# Reading a minibinder's interface with an XRE family regulator

The binder covers a largely nonpolar surface, built from helices and loops in the C-terminal part of an XRE family transcriptional regulator from Alicyclobacillus. Aliphatic and aromatic side chains dominate this patch, with charged residues among them.

Target sequence: MDTLNFGEYLRSLRLARKLSINQLAEKTGISAAHISRLERNVREVPRPDTLRKLALGLGVPFDELLRAAGYSEEQYEYNTKVLSRRLQRLRESKGLSLSDVAHIAGISEAYLARLESAEGRLPGVTTLHRLAQVFDVTPAYLVGDTPDPKDNGPLDAWYQPKDLIQWLEESEVMFEGQPLTDEDKLKIKQILAVVFMDAKRKNQRP

The starting minibinder has 76 residues, forming two helices joined by a loop: MEEFKRRLERTRRRMERSFRKLISLIARYIRTGEEEMSPETYERIARNFIKSMLIANEYRDLRIQVRRLEEEARKQ

All structures here are computed, and each change in binding is a model's judgment of the predicted interface, with nothing measured. Every mutation is in the binder. Each variant is built on and compared with the baseline, the best design so far.

## Phenylalanine 19 to serine, methionine 53 to alanine

Predicted binding is weaker, and the starting design remains the baseline. Phe19, in the binder's first helix, lies against target Asp163, Leu164 and Trp167, while Met53, in the second, covers target Tyr159, Pro161 and Leu164. Serine keeps only Trp167, and alanine merely grazes Tyr159. Binder Ile23 also loses Leu164, so the shorter side chains probably leave that leucine poorly covered.

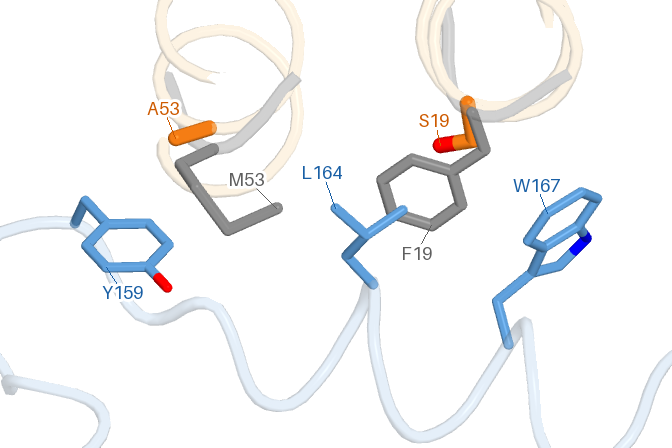
Serine 19 and alanine 53 near target Tyr159, Leu164 and Trp167, with old side chains gray, new ones orange and target residues blue. These views use one predicted model apiece and draw its polar contacts as dashes; the text counts only contacts that most of the models share.

## Isoleucine 26 to lysine, methionine 53 to isoleucine

The calculation strongly disfavors this pair, which is dropped. Binder Ile26 normally nestles against target Ile188, Ile191 and Leu192, but the variant cannot be placed reliably. Burying a lysine's charge among those hydrocarbons is a plausible cause, although the shorter, branched residue at 53 may contribute.

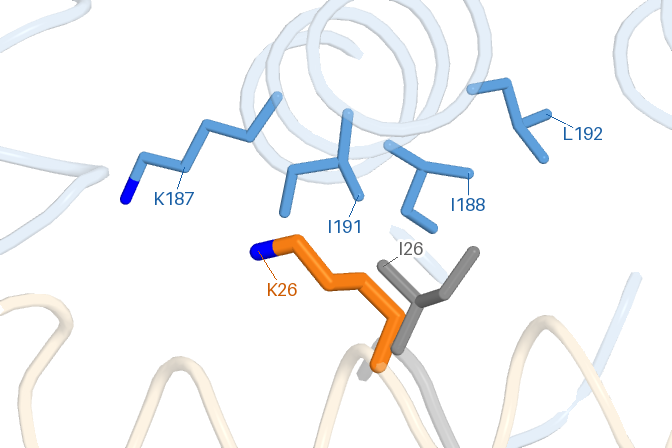
Isoleucine 26 to lysine, with target Lys187, Ile188, Ile191 and Leu192.

## Leucine 22 to arginine, isoleucine 23 to asparagine, alanine 56 to valine

Predicted binding is far weaker, so the baseline stands. Binder Leu22 contacts target Leu192, and Ile23 contacts target Leu164, Leu168 and Ile188; Ala56 only brushes target Asp163. No dependable arrangement emerges for the variant. The two polar replacements are the likely culprits, since they would give up water without finding good hydrogen-bonding partners.

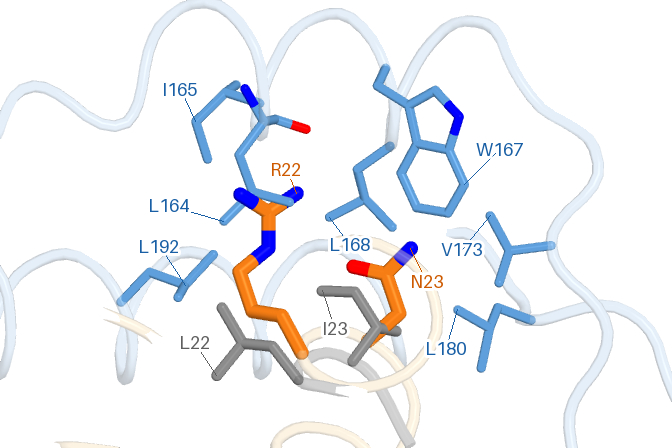
Arginine 22 and asparagine 23 near target Leu164, Trp167, Leu168 and Leu192.

## Alanine 27 to leucine, asparagine 57 to alanine

The calculation is indifferent, and neither mutation is kept. Alanine 27 reaches only target Phe175, whereas leucine adds Leu180, Asp184 and Ile188. Meanwhile, position 57 lets go of target Trp158, and the binder shifts, costing Leu22, Ile23 and Ile30 some packing. Gains and losses may cancel.

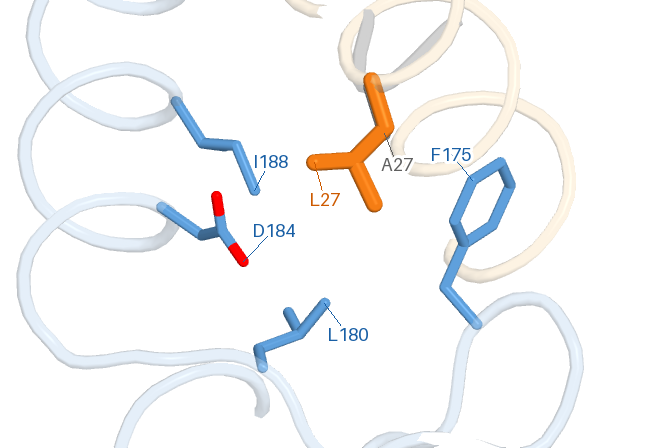
Alanine 27 to leucine, with target Phe175, Leu180, Asp184 and Ile188.

## Isoleucine 23 to phenylalanine, glutamate 36 to alanine

This variant is disfavored by the calculation and set aside. The ring at 23 retains isoleucine's partners and adds target Trp167 and Val173, while loop position 36 stays clear of the target. The added contacts do not explain the decline, though the binder's movement suggests that the ring may fit awkwardly.

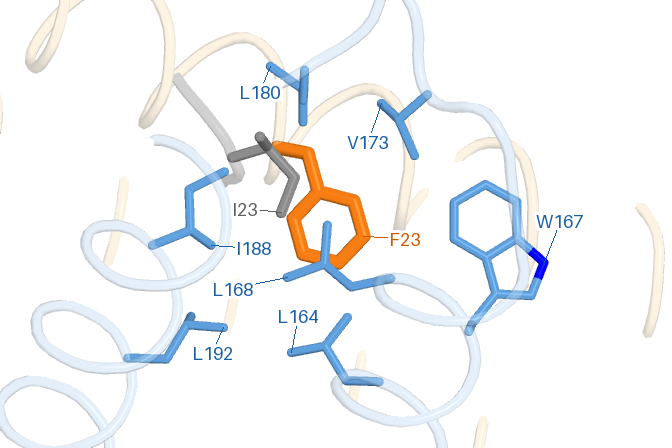
Isoleucine 23 to phenylalanine, with target Leu164, Trp167, Leu168, Val173 and Ile188.

## Glycine 33 to tryptophan, glutamate 36 to leucine

Predicted binding is essentially unchanged, as is the baseline. Neither loop position starts with a lasting contact. Tryptophan finds none, leucine just skims target Pro46, and binder Leu22 slips off target Leu192. Nonpolar bulk seems to offer little without a surface to bury it against.

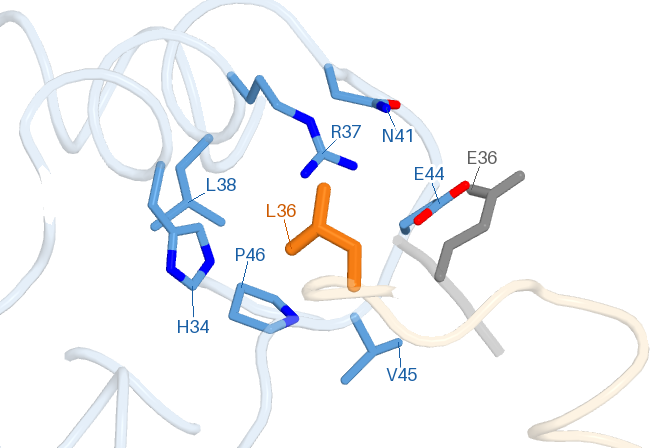
Glutamate 36 to leucine, with target Arg37, Leu38, Val45 and Pro46.

## Glutamate 34 to lysine, arginine 44 to glutamate

These charge reversals leave the prediction about level and are not retained. The binder moves, but neither position 34 in the loop nor 44 in the second helix engages the target before or after, which probably explains the tolerance.

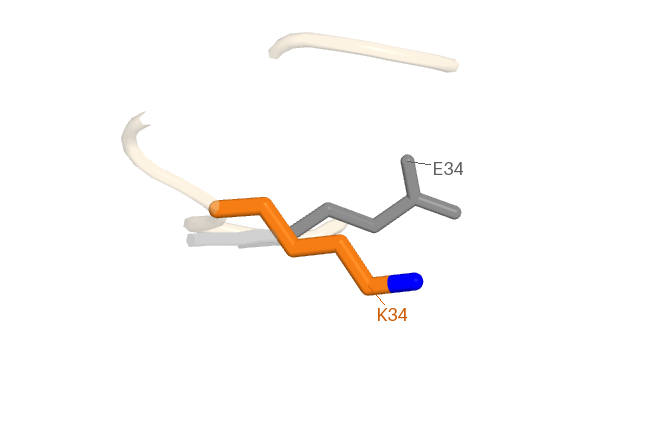
Glutamate 34 to lysine, with no target residue close enough to draw.

## Aspartate 61 to methionine, arginine 68 to valine

Predicted binding is stronger, and this variant becomes the baseline. Both second-helix positions previously lacked stable partners. Valine now sits against target Val82 and Pro147, a good match for a small nonpolar side chain, and methionine lightly touches target Asp145.

As the binder repositions, its Phe4 and Gln65 meet target Tyr78, and Gln65 hydrogen-bonds to target Gln75, although Leu22 leaves target Leu192. The benefit probably comes from extending the interface onto a second patch, but the two mutations cannot be credited separately.

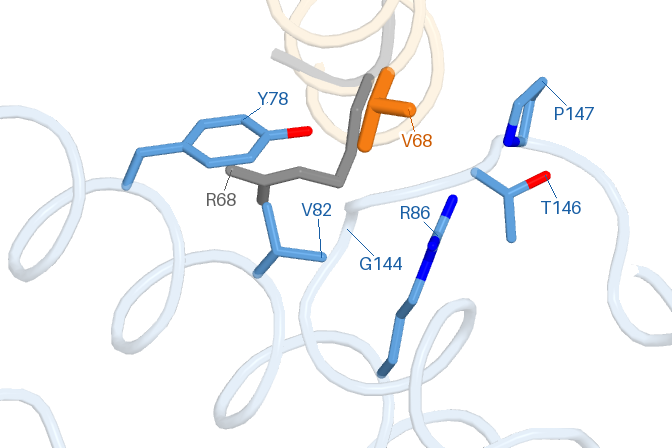
Arginine 68 to valine, with target Tyr78, Val82, Arg86 and Pro147.

## Arginine 31 to tryptophan, glutamate 72 to valine

The calculation disfavors this combination, so it is discarded. Tryptophan keeps target Phe175 and touches Glu176, but gives up arginine's salt bridge to target Asp184. Valine forfeits glutamate's bridges to target Arg86 and Arg89, landing instead by Leu13, Ala16 and Arg17. Binder Phe4, Leu54 and Gln65 also lose contacts, suggesting that Glu72 helps hold the extended interface in place.

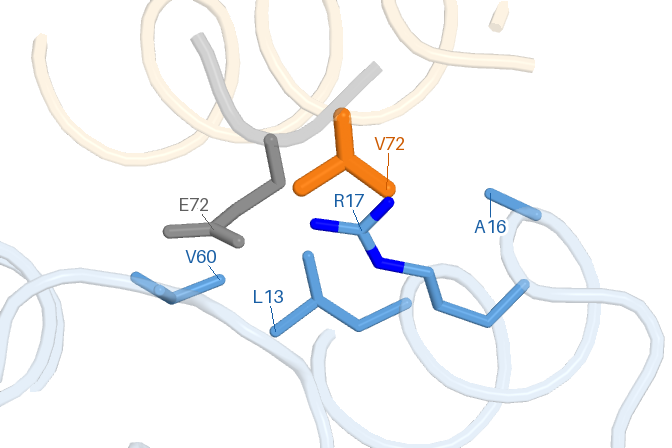
Glutamate 72 to valine, with target Leu13, Ala16, Arg17 and Val60.

## Alanine 27 to methionine, tyrosine 42 to phenylalanine

Predicted binding strengthens, and both mutations pass into the baseline. Methionine extends beyond target Phe175 to Leu180, Asp184 and Ile188. Phenylalanine 42 loses tyrosine's hydrogen bond to target Asp198 but rests against that residue and Val195. Elsewhere, binder Phe4 and Ile23 each lose a partner.

Filling the space around 27 may help, yet leucine reached the same residues without a net gain. Methionine's flexibility or the different accompanying mutations could account for the contrast.

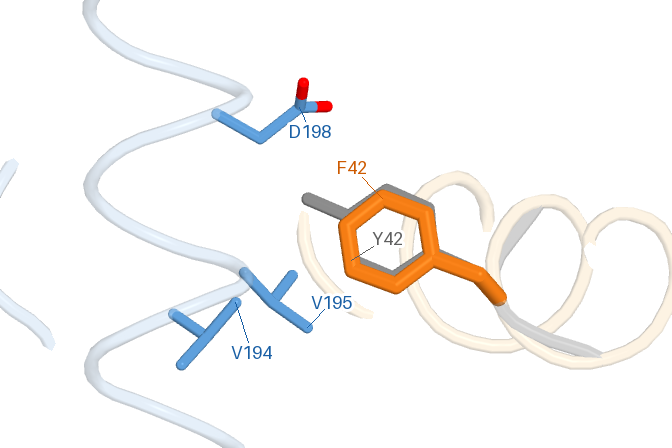
Tyrosine 42 to phenylalanine, with target Val194, Val195 and Asp198.

## Arginine 31 to tyrosine, phenylalanine 42 to isoleucine, isoleucine 50 to leucine

This trio is heavily disfavored by the calculation and goes no further. Tyrosine stays on target Phe175 but loses the salt bridge that Arg31 now makes with target Glu176. Isoleucine 42 keeps target Asp198 but leaves Val195, which binder Ile45 picks up as the complex rearranges. Position 50 trades one glancing contact for another. Losing the ring at 42 may matter, though these changes hardly explain so large a drop.

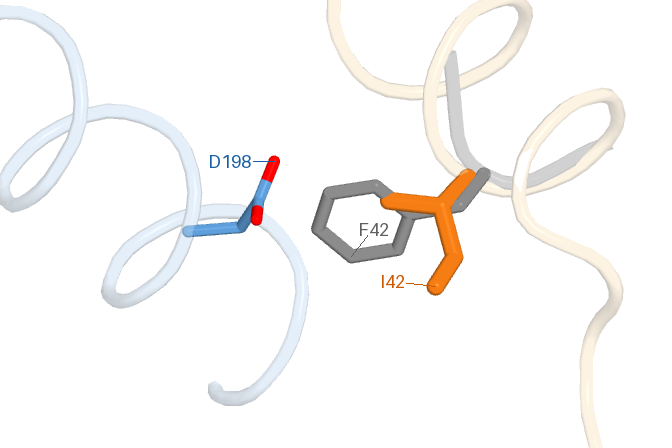
Phenylalanine 42 to isoleucine, with target Asp198.

## Phenylalanine 4 to methionine, isoleucine 50 to aspartate

The prediction barely moves, and the baseline holds. Position 4, by now detached, brushes target Tyr78 as methionine. Aspartate 50 exchanges a faint contact with target Ala199 for a salt bridge to target Arg43. A peripheral ion pair competes with water, which may be why it brings no gain.

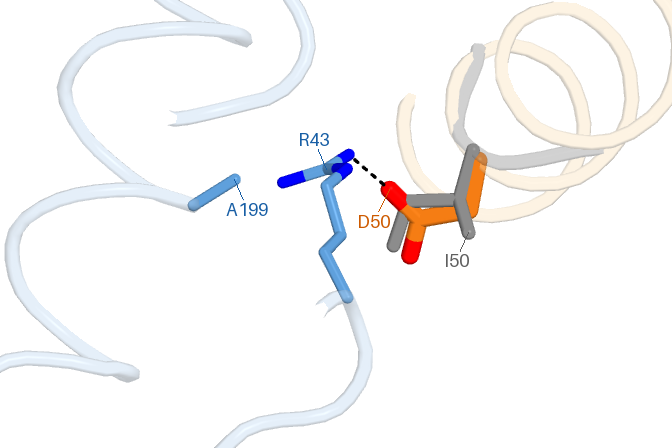
Isoleucine 50 to aspartate, with target Arg43 and Ala199.

## Isoleucine 26 to arginine, arginine 60 to tryptophan

Predicted binding falls sharply, and the variant is abandoned. It has no credible docked structure. Tryptophan cannot reproduce Arg60's salt bridge to target Asp163, and position 26 again presents a charge to target Ile188, Ile191 and Leu192. The parallel with lysine suggests that this site needs a nonpolar residue, although neither substitution appears alone.

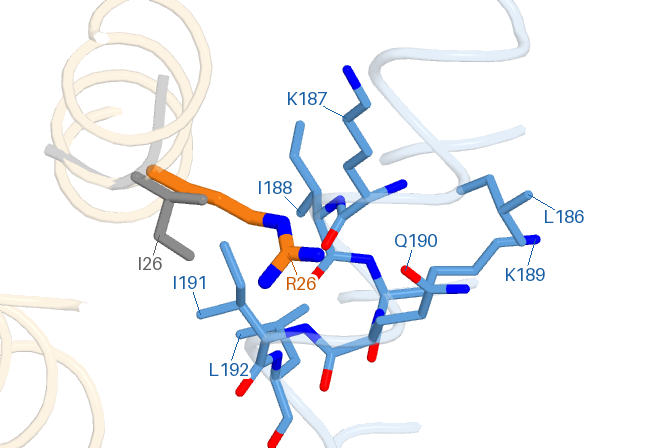
Isoleucine 26 to arginine, with target Lys187, Ile188, Ile191 and Leu192.

## Phenylalanine 4 to aspartate, arginine 7 to glutamate

The calculation shows no preference, so the baseline is retained. These positions, near the beginning of the first helix, have no persistent target partners in either design, and thus apparently little to lose. The binder shifts, bringing its Phe42 onto target Val194.

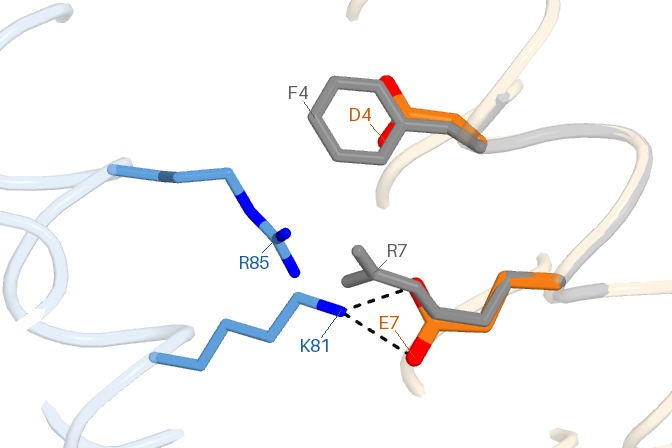
Aspartate 4 and glutamate 7 near target Lys81 and Arg85.

## Phenylalanine 19 to arginine, methionine 53 to arginine

Predicted binding stays about the same, and the arginines are not adopted. Both form salt bridges with target Asp163. Arg19 still lies along target Leu164 and Trp167; Arg53 keeps target Pro161 but loses Leu164, which binder Phe49 now reaches. Unlike serine and alanine, arginine has a long hydrocarbon stem, so it can plausibly preserve packing while its tip pairs with the acid.

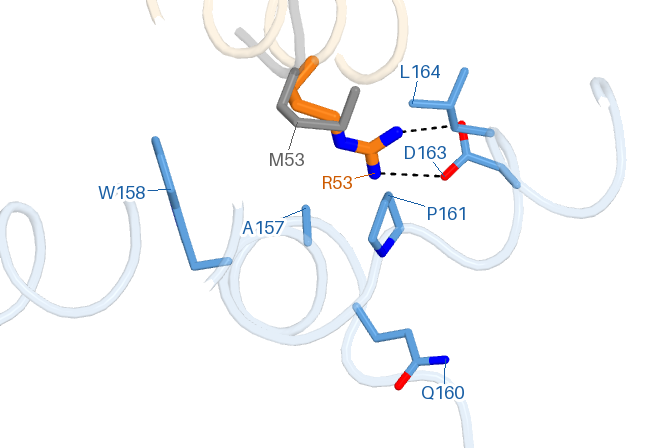
Methionine 53 to arginine, with target Trp158, Pro161, Asp163 and Leu164.

## Arginine 14 to leucine, arginine 28 to leucine

This variant is neutral in the calculation and is left behind. In the first helix, position 14 remains away from the interface, while leucine 28 leans on target Phe175 just as arginine does. That contact seems to need only hydrocarbon, with no requirement for charge.

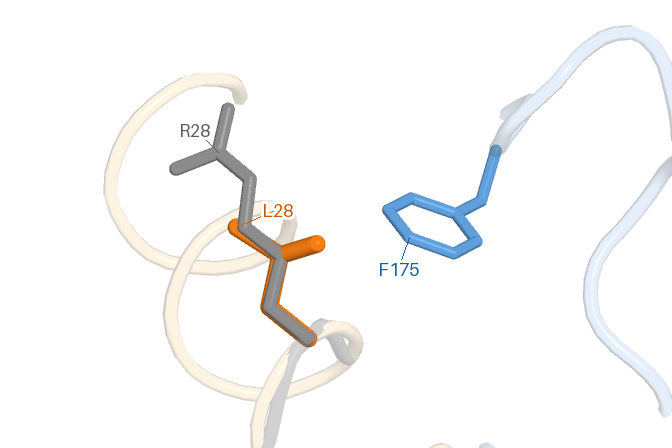
Arginine 28 to leucine, with target Phe175.

## Methionine 27 to phenylalanine, phenylalanine 49 to glutamine, arginine 60 to lysine

Much weaker predicted binding rules this variant out, and its placement is too uncertain to reveal contacts. In the baseline, binder Phe49 sits among target Pro161, Leu192, Val195, Phe196 and Ala199, a nonpolar pocket ill suited to glutamine. A rigid ring at 27 might also crowd target Phe175, and lysine 60 might alter the bridge to target Asp163.

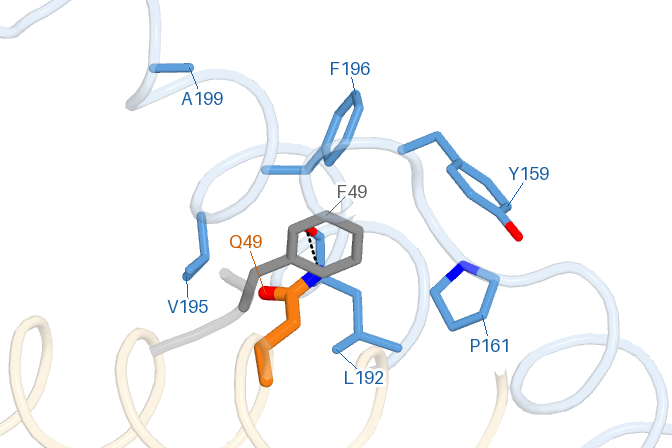
Phenylalanine 49 to glutamine, with target Pro161, Leu192, Val195, Phe196 and Ala199.

## Methionine 15 to arginine, arginine 31 to isoleucine, leucine 54 to arginine

The calculation favors these mutations, and all are carried forward. Position 15, previously unengaged, now grazes target Asp163 and Trp167, and binder Glu16 gains a hydrogen bond to that tryptophan. Arg54 replaces leucine against target Trp158, where a cation could suit the aromatic face. Isoleucine 31 keeps target Phe175 without the Glu176 bridge, so a salt bridge at 31 appears dispensable. No single mutation can be given the credit.

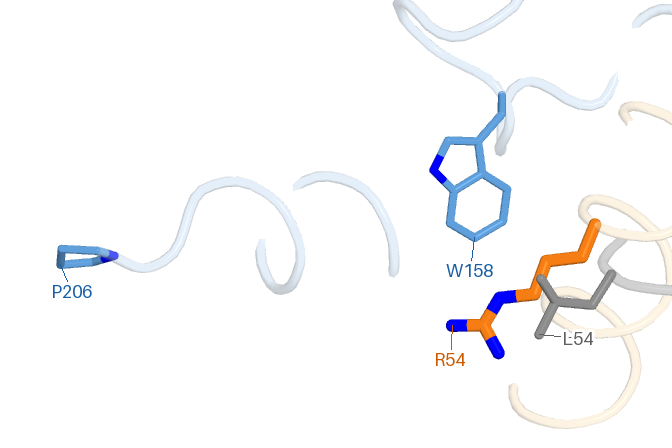
Leucine 54 to arginine, with target Trp158 and Pro206.

## The resulting design

That last variant is the best overall, with a confidently modelled interface and far stronger predicted binding than the start. It carries Arg15, Met27, Ile31, Phe42, Arg54, Met61 and Val68.

Final sequence: MEEFKRRLERTRRRRERSFRKLISLIMRYIITGEEEMSPETFERIARNFIKSMRIANEYRMLRIQVRVLEEEARKQ

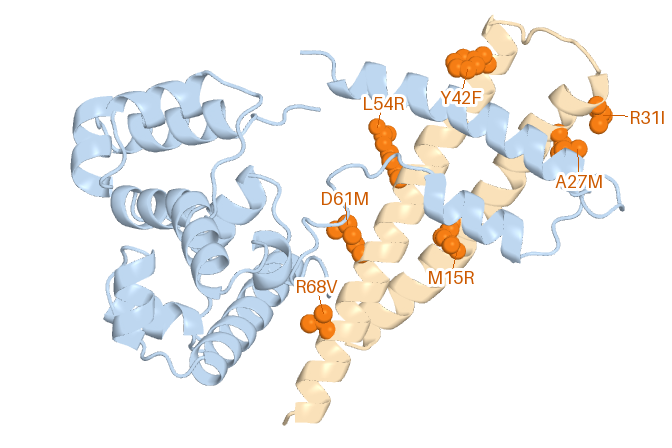
The final complex, with the target pale blue, the binder pale orange and side chains that differ from the start as orange spheres.

## What this target wants from a binder

The predictions favor a nonpolar core: binder Ile23, Ile26 and Ile30 along the target helix bearing Ile188 and Ile191, and Phe49 in the pocket by target Leu192 and Phe196. Around it, they favor methionine at 27 beside target Phe175, a ring at 42 over target Val195, and long side chains, nonpolar or arginine, at 19 and 53. Farther along, binder Val68 and Gln65 engage the patch around target Val82 and Tyr78, while Arg60 and Glu72 pair with target Asp163 and Arg89.

Since the mutations come in groups, the cautions are inferences. The predictions argue against polar or charged residues at 23, 26 and 49, short ones at 19 and 53, aromatic rings at 23 and 31, and removing the acid at 72. Changes to the loop or to other unengaged positions mostly gain nothing unless they reach a complementary surface.